Side-chain replacements in a nanobody directed at Enhancer of rudimentary homolog

A tyrosine on a strand of the target, Enhancer of rudimentary homolog, offered a binder both an aromatic ring to lie against and a backbone available for hydrogen bonding. Around it lay largely hydrophobic strands with a few acidic residues. All structures and outcomes described here were computed, and none was measured at the bench.

Target sequence: MAQRHTIILIQPTTNRATRTFMDYESVPAAMDGICGQFEKRLKEANPNLRNITYDVSDLYKYIEALTDLSALVFDPAILAYAPFDRSWIKQQAFQRLKRLAKN

Starting nanobody (VHH) sequence: ELQLVESGGGLVQAGGSLTVSCAASGRTIGNMVMGWSRQAPGKERELVAGILLNGKIFYADTVKGRFTISRDNAKNTLYLQMNSLKPEDTAMYYCAAQDISDVANPKSYWGQGTQVTVSG

Backbone model:
Amino acid sequence: MAQRHTIILIQPTTNRATRTFMDYESVPAAMDGICGQFEKRLKEANPNLRNITYDVSDLYKYIEALTDLSALVFDPAILAYAPFDRSWIKQQAFQRLKRLAKN
Amino acid sequence: ELQLVESGGGLVQAGGSLTVSCAASGRTIGNMVMGWSRQAPGKERELVAGILLNGKIFYADTVKGRFTISRDNAKNTLYLQMNSLKPEDTAMYYCAAQDISDVANPKSYWGQGTQVTVSG
């Protein structure tokens, strides 16, 4: 499995000052990063809870509430970053969570 | 229309240094993903280094620690400083820009390249 450099462009609120990007060595690492941002928000909203649990629909609501979210994934075949939208990101995040889930 | 023109290539001995430049015209480059790629004879083109929209920089593992990418928005120019050059670095070096202002439809631009030849 080839790892592809992945850039996540995110703007959580309508305030342009919140717009930023993060880069990751692979798509799975980027999905871990997005899920981590969501988990951080949950912990901030529930500071007295030791363990935070959520289902996929909670993650999807978080993703849809962001003012902007996009992925740019480097594709060696075209020597350029290819763009991916929220729908693709939700799908990749779900596949990542499914792989990590307890049986 | 954005045009990219590379310069500064040439012949250099192994262990030497060289700076290549990419002058952009027609549009400003401050809002673009910019980078350098290279193609050696008989090989596929490969990414060397890139600068993201907010200035974050990425390097291929083969050049980390030896090459430095930089951008001067006032001069509308991208640079690649190459140190500790090896014969394996011999290639045509291409400047690239990618306009991602419409994330769903990014547009790529390439220069014609500048030849870097490392002897020894």
């Amino acid at each position: 499995m080839a790892q592809r450099h992945t850039i996540i462009l995110i703007q959580p609120t309508t305030n342009r000052a919140t717009r930023t990007f993060m880069d990751y060595e692979s798509v799975p690492a980027a999905m871990d990063g997005i899920c981590g941002q969501f988990e951080k928000r949950l912990k901030e909203a529930n500071p007295n809870l030791r363990n935070i649990t959520y289902d996929v629909s909670d993650l999807y609501k978080y993703i849809e509430a962001l003012t902007d979210l996009s992925a740019l994934v480097f594709d060696p075949a075209i020597l350029a970053y290819a763009p991916f939208d929220r729908s693709w990101i939700k799908q990749q995040a779900f596949q990542r969570l499914k792989r990590l889930a307890k049986n | 229309e954005l045009q990219l023109v590379e310069s500064g290539g040439g012949l250099v001995q192994a262990g030497g240094s060289l700076t290549v430049s990419c002058a952009a015209s027609g549009r400003t480059i401050g809002n673009m993903v910019m980078g350098w790629s290279r193609q050696a004879p008989g090989k596929e083109r490969e990414l060397v280094a890139g600068i993201l929209l907010n200035g974050k920089i990425f390097y291929a593992d083969t050049v980390k620690g030896r090459f430095t990418i930089s951008r001067d928005n006032a001069k509308n120019t991208l640079y690649l400083q190459m140190n500790s050059l090896k014969p394996e670095d011999t290639a045509m070096y291409y400047c690239a820009a990618q306009d991602i202002s419409d994330v769903a439809n990014p547009k790529s631009y390439w220069g014609q390249g500048t030849q870097v030849t490392v002897s020894g």

Residues were numbered sequentially along each chain, without an antibody scheme. In the starting model, that tyrosine, Y81, met binder V33 in CDR1 and Q98 in CDR3. CDR2 faced target H5, F21 and D23, CDR3 also reached target L72, A80 and P83, and the framework rested on target F74 and L79. Each design was made from, and compared with, the best so far, called the incumbent.

The double replacement L52→E/K56→Q was predicted to reduce binding sharply. In CDR2, L52 had rested against target H5, and K56 had formed a salt bridge with target D23. The variant could not be placed reliably. Removing a positive charge and adding a negative one near an aspartate was plausibly unfavorable, although the two effects were not separated.

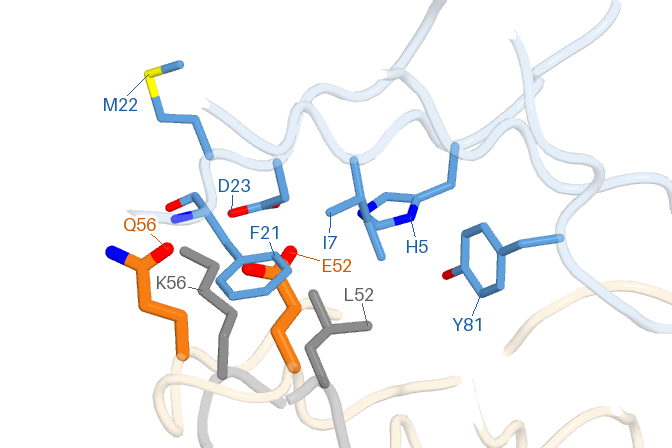
L52→E/K56→Q near target H5, F21 and D23, with old side chains in gray, new ones in orange and target residues in blue. The close-ups each come from a single predicted structure, whose polar contacts are dashed; the discussion ignores those that don't recur across predictions.

With M34→V/A104→H, modelled engagement with the target intensified, and this design became the incumbent. Position 34 in CDR1 made no consistent target contact with either side chain. In CDR3, A104 had only grazed target P83, whereas histidine hydrogen-bonded to target D68. That bond offered a likely explanation, but a contribution from V34 could not be excluded.

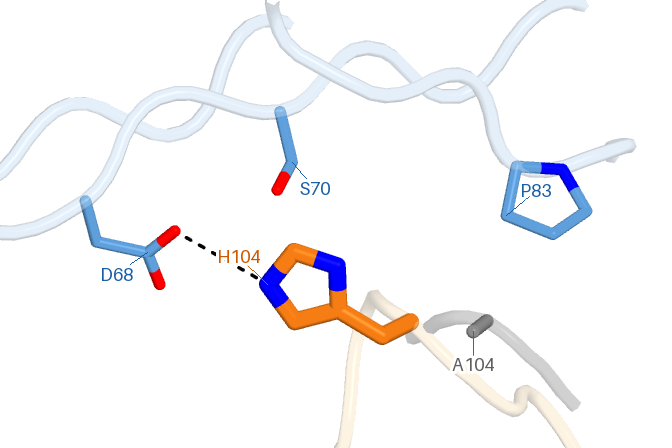
A104→H beside target D68, S70 and P83.

Making H104→V left the incumbent the better predicted binder. Valine, whose side chain cannot form hydrogen bonds, lost the link to target D68 and merely brushed target P83. This single replacement supported the inference that the histidine's polar contact was useful.

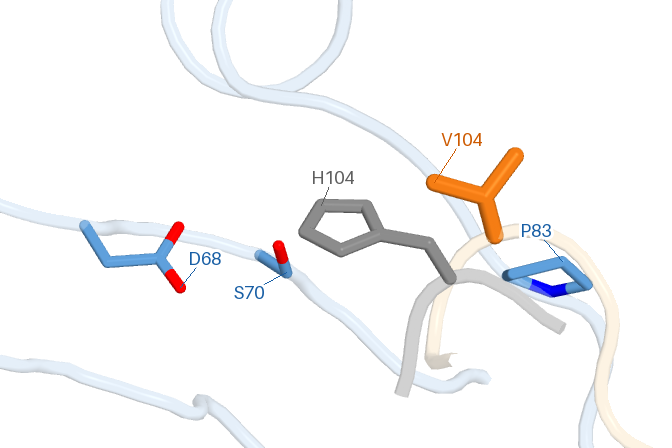
H104→V beside target D68, S70 and P83.

For F58→W/S108→E, the prediction was greatly reduced binding. F58 in CDR2 had lain against target F74, while S108 in CDR3 had scarcely reached target A80. No dependable arrangement of the complex emerged, so contacts could not show whether the larger ring, the new charge or both were responsible.

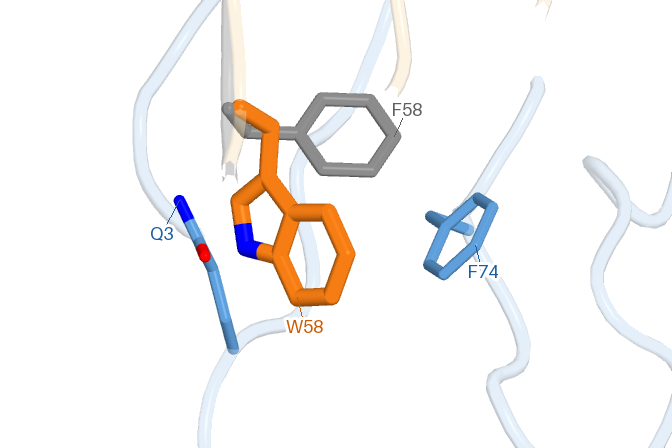
F58→W near target Q3 and F74, with the variant laid onto the earlier design's pose.

The N54→H variant's predicted engagement remained about steady, and the incumbent was kept. This CDR2 asparagine had made marginal contact with target D23. Histidine instead leaned on target F21, and neighboring binder L53 gained contact with target I7, but the added packing brought no evident advantage.

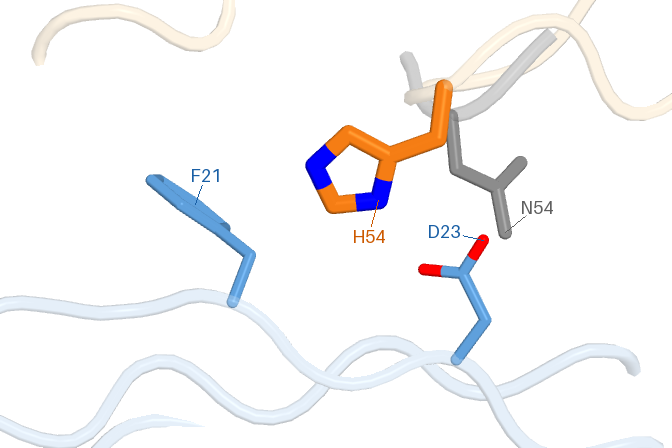
N54→H with target F21 and D23.

After Q98→V, the incumbent remained by far the better predicted binder. The glutamine had packed against target A80 and Y81 and hydrogen-bonded to the Y81 backbone. Short, branched valine has neither that reach nor an amide, which probably explained why the variant found no well-defined position on the target.

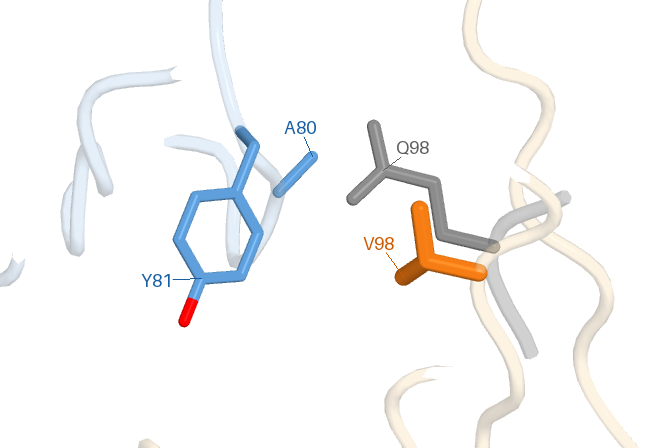
Q98→V with target A80 and Y81.

The V33→M/Q98→M design was computed to bind less well. Both original binder residues had contacted target Y81, and the variant's placement was uncertain. Methionine approximates glutamine in length but cannot reproduce its amide hydrogen bonding. This fitted a need for the bond to the target backbone, though extra bulk at binder position 33 might also have mattered.

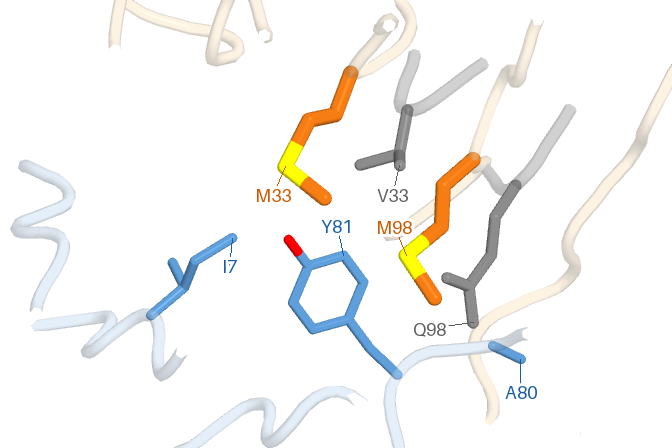
V33→M/Q98→M near target I7, A80 and Y81.

With F58→W alone, predicted engagement faded. The phenylalanine had contacted target F74, whereas the tryptophan lay against target H5, suggesting that the larger ring was not easily housed in the same place. The loss was milder than for F58→W/S108→E, so the glutamate had probably added to that earlier penalty.

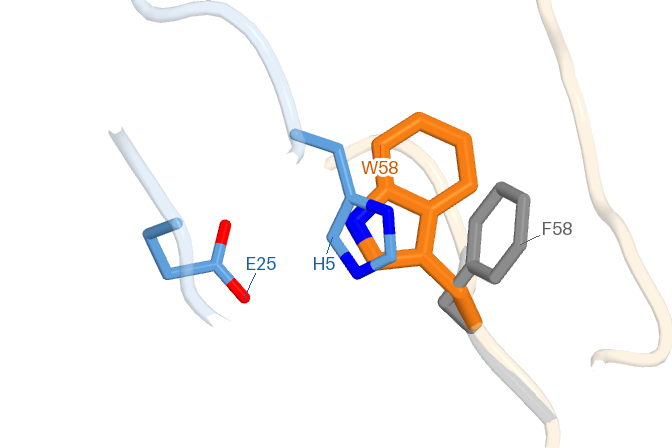
F58→W near target H5 and E25, with the old binder laid onto the new pose.

The N54→K/V103→Y design roughly matched the incumbent in predicted binding and was not carried forward. Lysine traded the asparagine's slight contact with target D23 for packing on target F21. In CDR3, V103 had touched target L9, F21 and L72, and tyrosine retained only the leucines. The replacements may each have been neutral or may have offset one another.

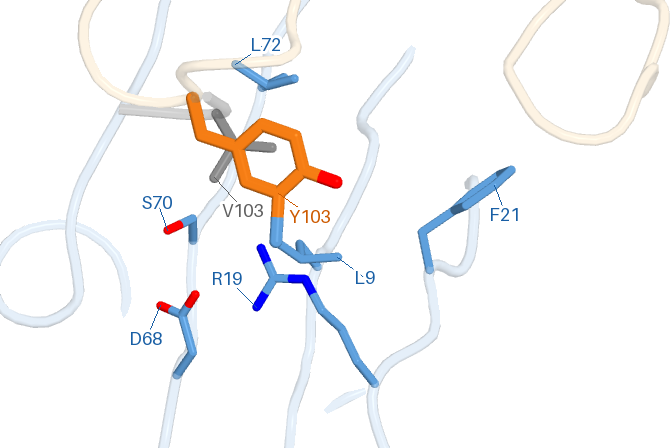
V103→Y among target L9, F21, S70 and L72.

The pair I100→T/V103→F was predicted to enhance binding, and both replacements passed into the new incumbent. Threonine preserved the isoleucine's contact with target L72. Phenylalanine kept the valine's partners and extended to target I7, I8, S70 and A71, while binder L53 also reached I7. Fuller coverage of these mostly nonpolar strands was a plausible cause, although neither replacement was tested alone.

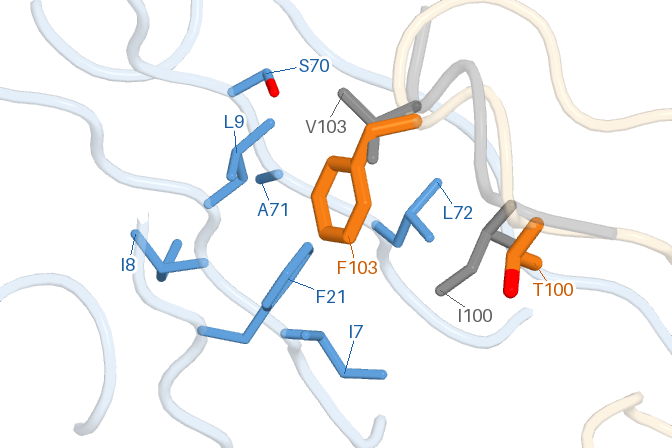
I100→T/V103→F with target I7, L9, F21, S70 and L72.

Modelled engagement held about level with F103→W, so F103 stayed. Tryptophan retained target L9 but otherwise shifted to target I10, Q11, R19 and D68, with a backbone hydrogen bond to S70. Binder H104 gained packing on target S70, and binder L53 lost target Y81. One set of contacts apparently compensated for the other.

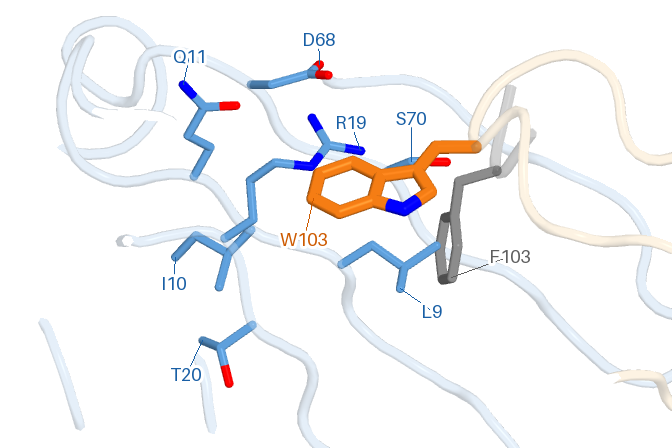
F103→W among target L9, I10, Q11, R19, D68 and S70.

Against F103→W/H104→L, the incumbent was predicted to be the better binder. Here tryptophan packed only against target L9, and leucine exchanged the hydrogen bond to target D68 for glancing contacts with S70, P83 and F84. Binder F58 picked up target A2. Because F103→W alone had been tolerated, the loss again pointed to the histidine.

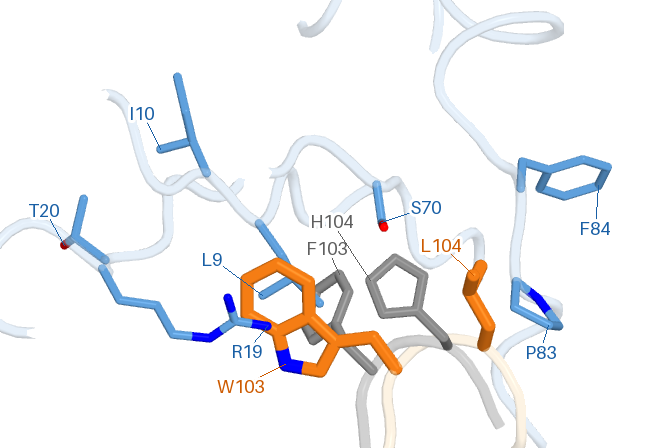
F103→W/H104→L near target L9, S70, P83 and F84.

The prediction for P106→W was much weaker binding. This CDR3 proline had sat against target L72 and P83, and the tryptophan variant gave no trustworthy bound structure. Proline is compact and restricts the backbone, so its replacement may have crowded the interface, loosened the loop carrying F103 and H104, or both.

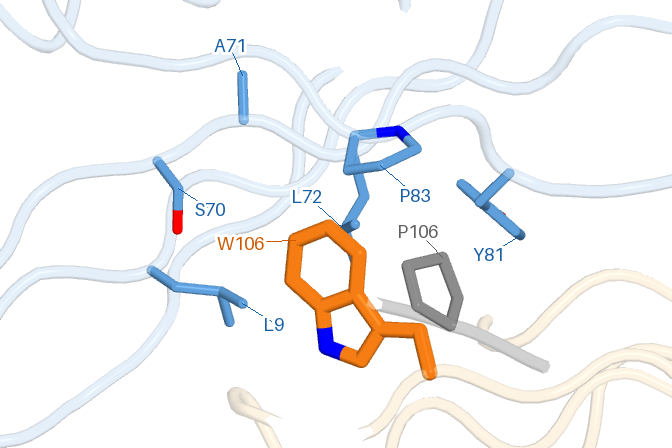
P106→W near target L72, Y81 and P83.

The F58→V variant's predicted engagement strengthened, making it the incumbent. In the preceding incumbent's model, F58 had contacted target M1, F74 and L79, whereas valine only skimmed F74. The contacts therefore did not explain the gain. Together with the tryptophan result, it suggested that less bulk suited this position.

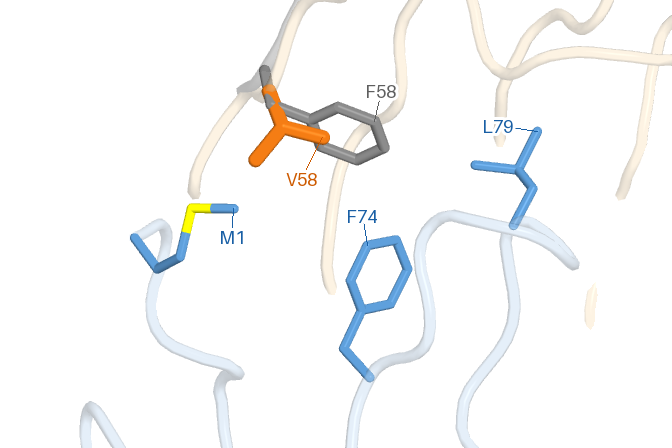
F58→V with target M1, F74 and L79.

With N54→F, the incumbent was outperformed in predicted binding and was superseded. The asparagine had by then been packing on and hydrogen-bonding to target H5; phenylalanine spread across target I7, F21, M22 and D23. Binder L52 moved from target H5 to Y81, and binder K56 settled against H5. A nonpolar ring seemed to suit this patch better than histidine or lysine had, though those were tested in an earlier background.

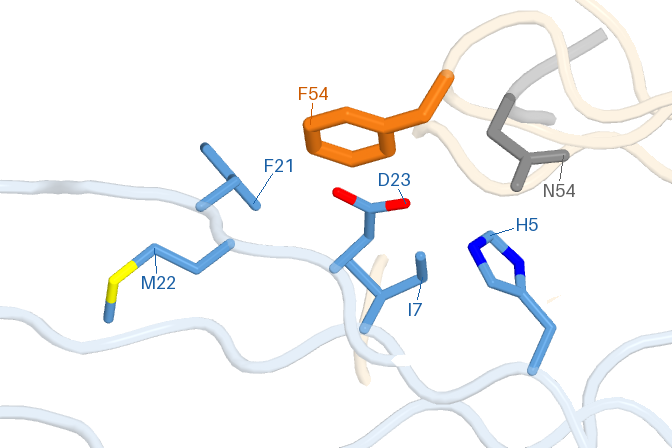
N54→F among target H5, I7, F21, M22 and D23.

The G35→K/F54→Y design was predicted to bind far more weakly. G35 in CDR1 had hardly met target L79, whereas lysine packed against it and hydrogen-bonded to its backbone. However, binder framework residues L47 and W110 lost target P76 and L79, respectively. Tyrosine kept target I7 and D23 and added H5, but gave up F21 and M22. Either displaced framework packing or a poorly accommodated hydroxyl could have accounted for the loss.

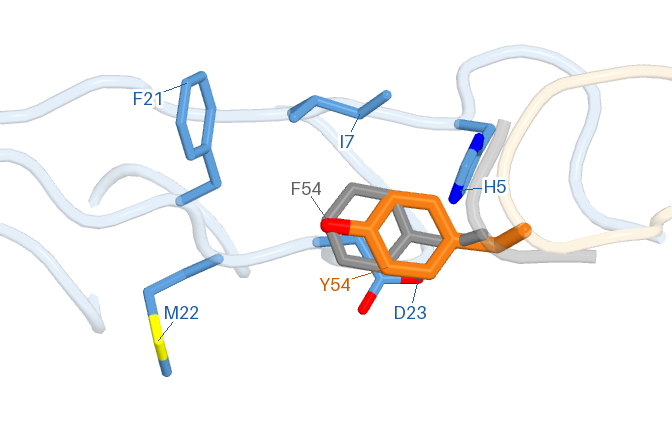
F54→Y among target H5, I7, F21, M22 and D23.

Computed engagement weakened with F54→D. Aspartate packed against and hydrogen-bonded to target H5, but abandoned the ring's hydrophobic partners and brought a negative charge close to target D23. Binder K56 also lost target H5 and its salt bridge with target E25, while binder P106 gained target L72. Charge repulsion and lost packing were the likely causes.

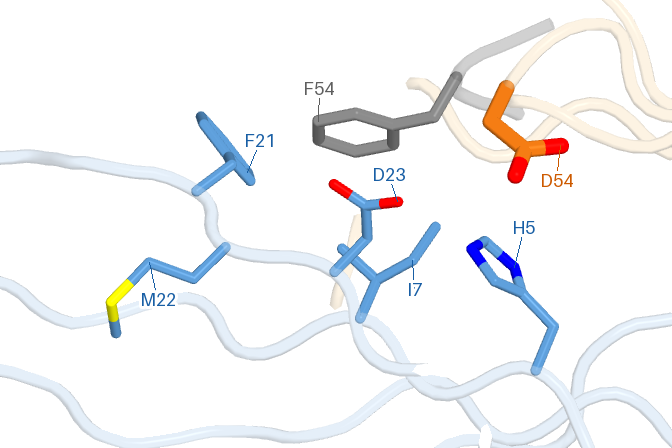
F54→D among target H5, I7, F21, M22 and D23.

Introducing Q98→Y left the incumbent a much better binder in the prediction. Tyrosine lay against target L79 and A80 but lost both the packing on Y81 and the bond to its backbone. Binder F54 lost target M22, F103 lost target F21, L47 shifted from target L79 to F74, and L52 regained target H5. An aromatic ring apparently could not substitute for the amide.

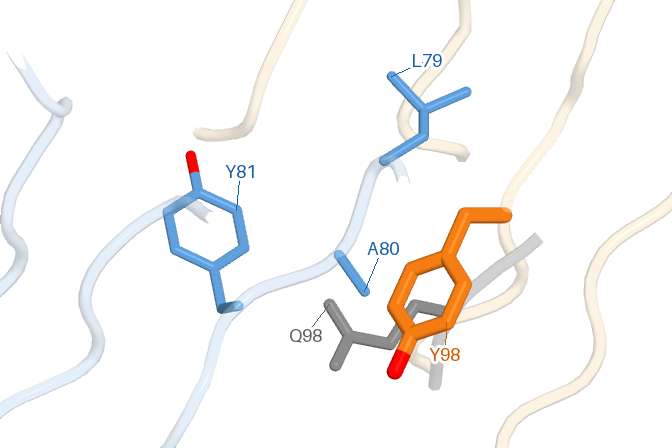
Q98→Y with target L79, A80 and Y81.

The best design overall carried M34→V/N54→F/F58→V/I100→T/V103→F/A104→H. It was predicted to bind far better than the starting nanobody, and its interface was modelled with confidence.

Final sequence: ELQLVESGGGLVQAGGSLTVSCAASGRTIGNMVVGWSRQAPGKERELVAGILLFGKIVYADTVKGRFTISRDNAKNTLYLQMNSLKPEDTAMYYCAAQDTSDFHNPKSYWGQGTQVTVSG

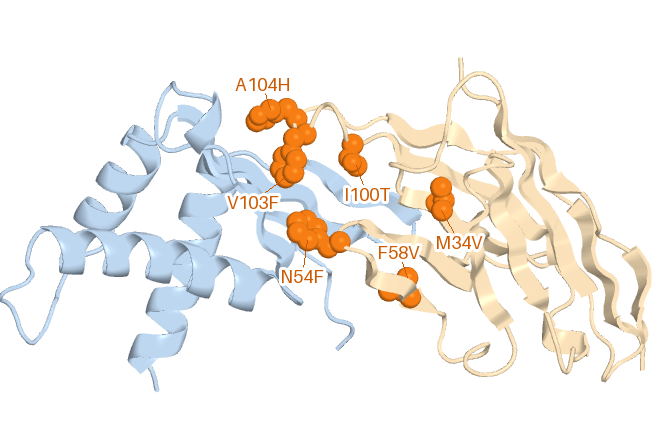
The whole final complex, with the target in pale blue, the binder in pale orange and side chains that differ from the start as orange spheres.

Overall, the predictions favored aromatic side chains over the target's hydrophobic strands, with binder F54 on target I7, F21 and M22, and binder F103 on target I7, L9, F21 and L72. Tryptophan served about equally well at 103. They also favored specific polar partners: glutamine at 98 for the backbone of target Y81, and histidine at 104 for target D68. Proline was preferred to tryptophan at 106, against target P83, and valine to either aromatic residue tried at 58. Binder V33, L52 and L53 around target Y81, the salt bridge from K56 to target E25, and framework packing on target L79 completed the interface.

The predictions disfavored acidic CDR2 residues near target D23, aliphatic residues at binder position 104, added bulk at 58 or 106, and every design that replaced Q98. Lysine at 35, tyrosine at 54 and glutamate at 108 remained suspect, having appeared only in pairs. Additional contacts alone did not ensure better predicted binding, which appeared to depend on matching each side chain's size and polarity to the target surface it faced.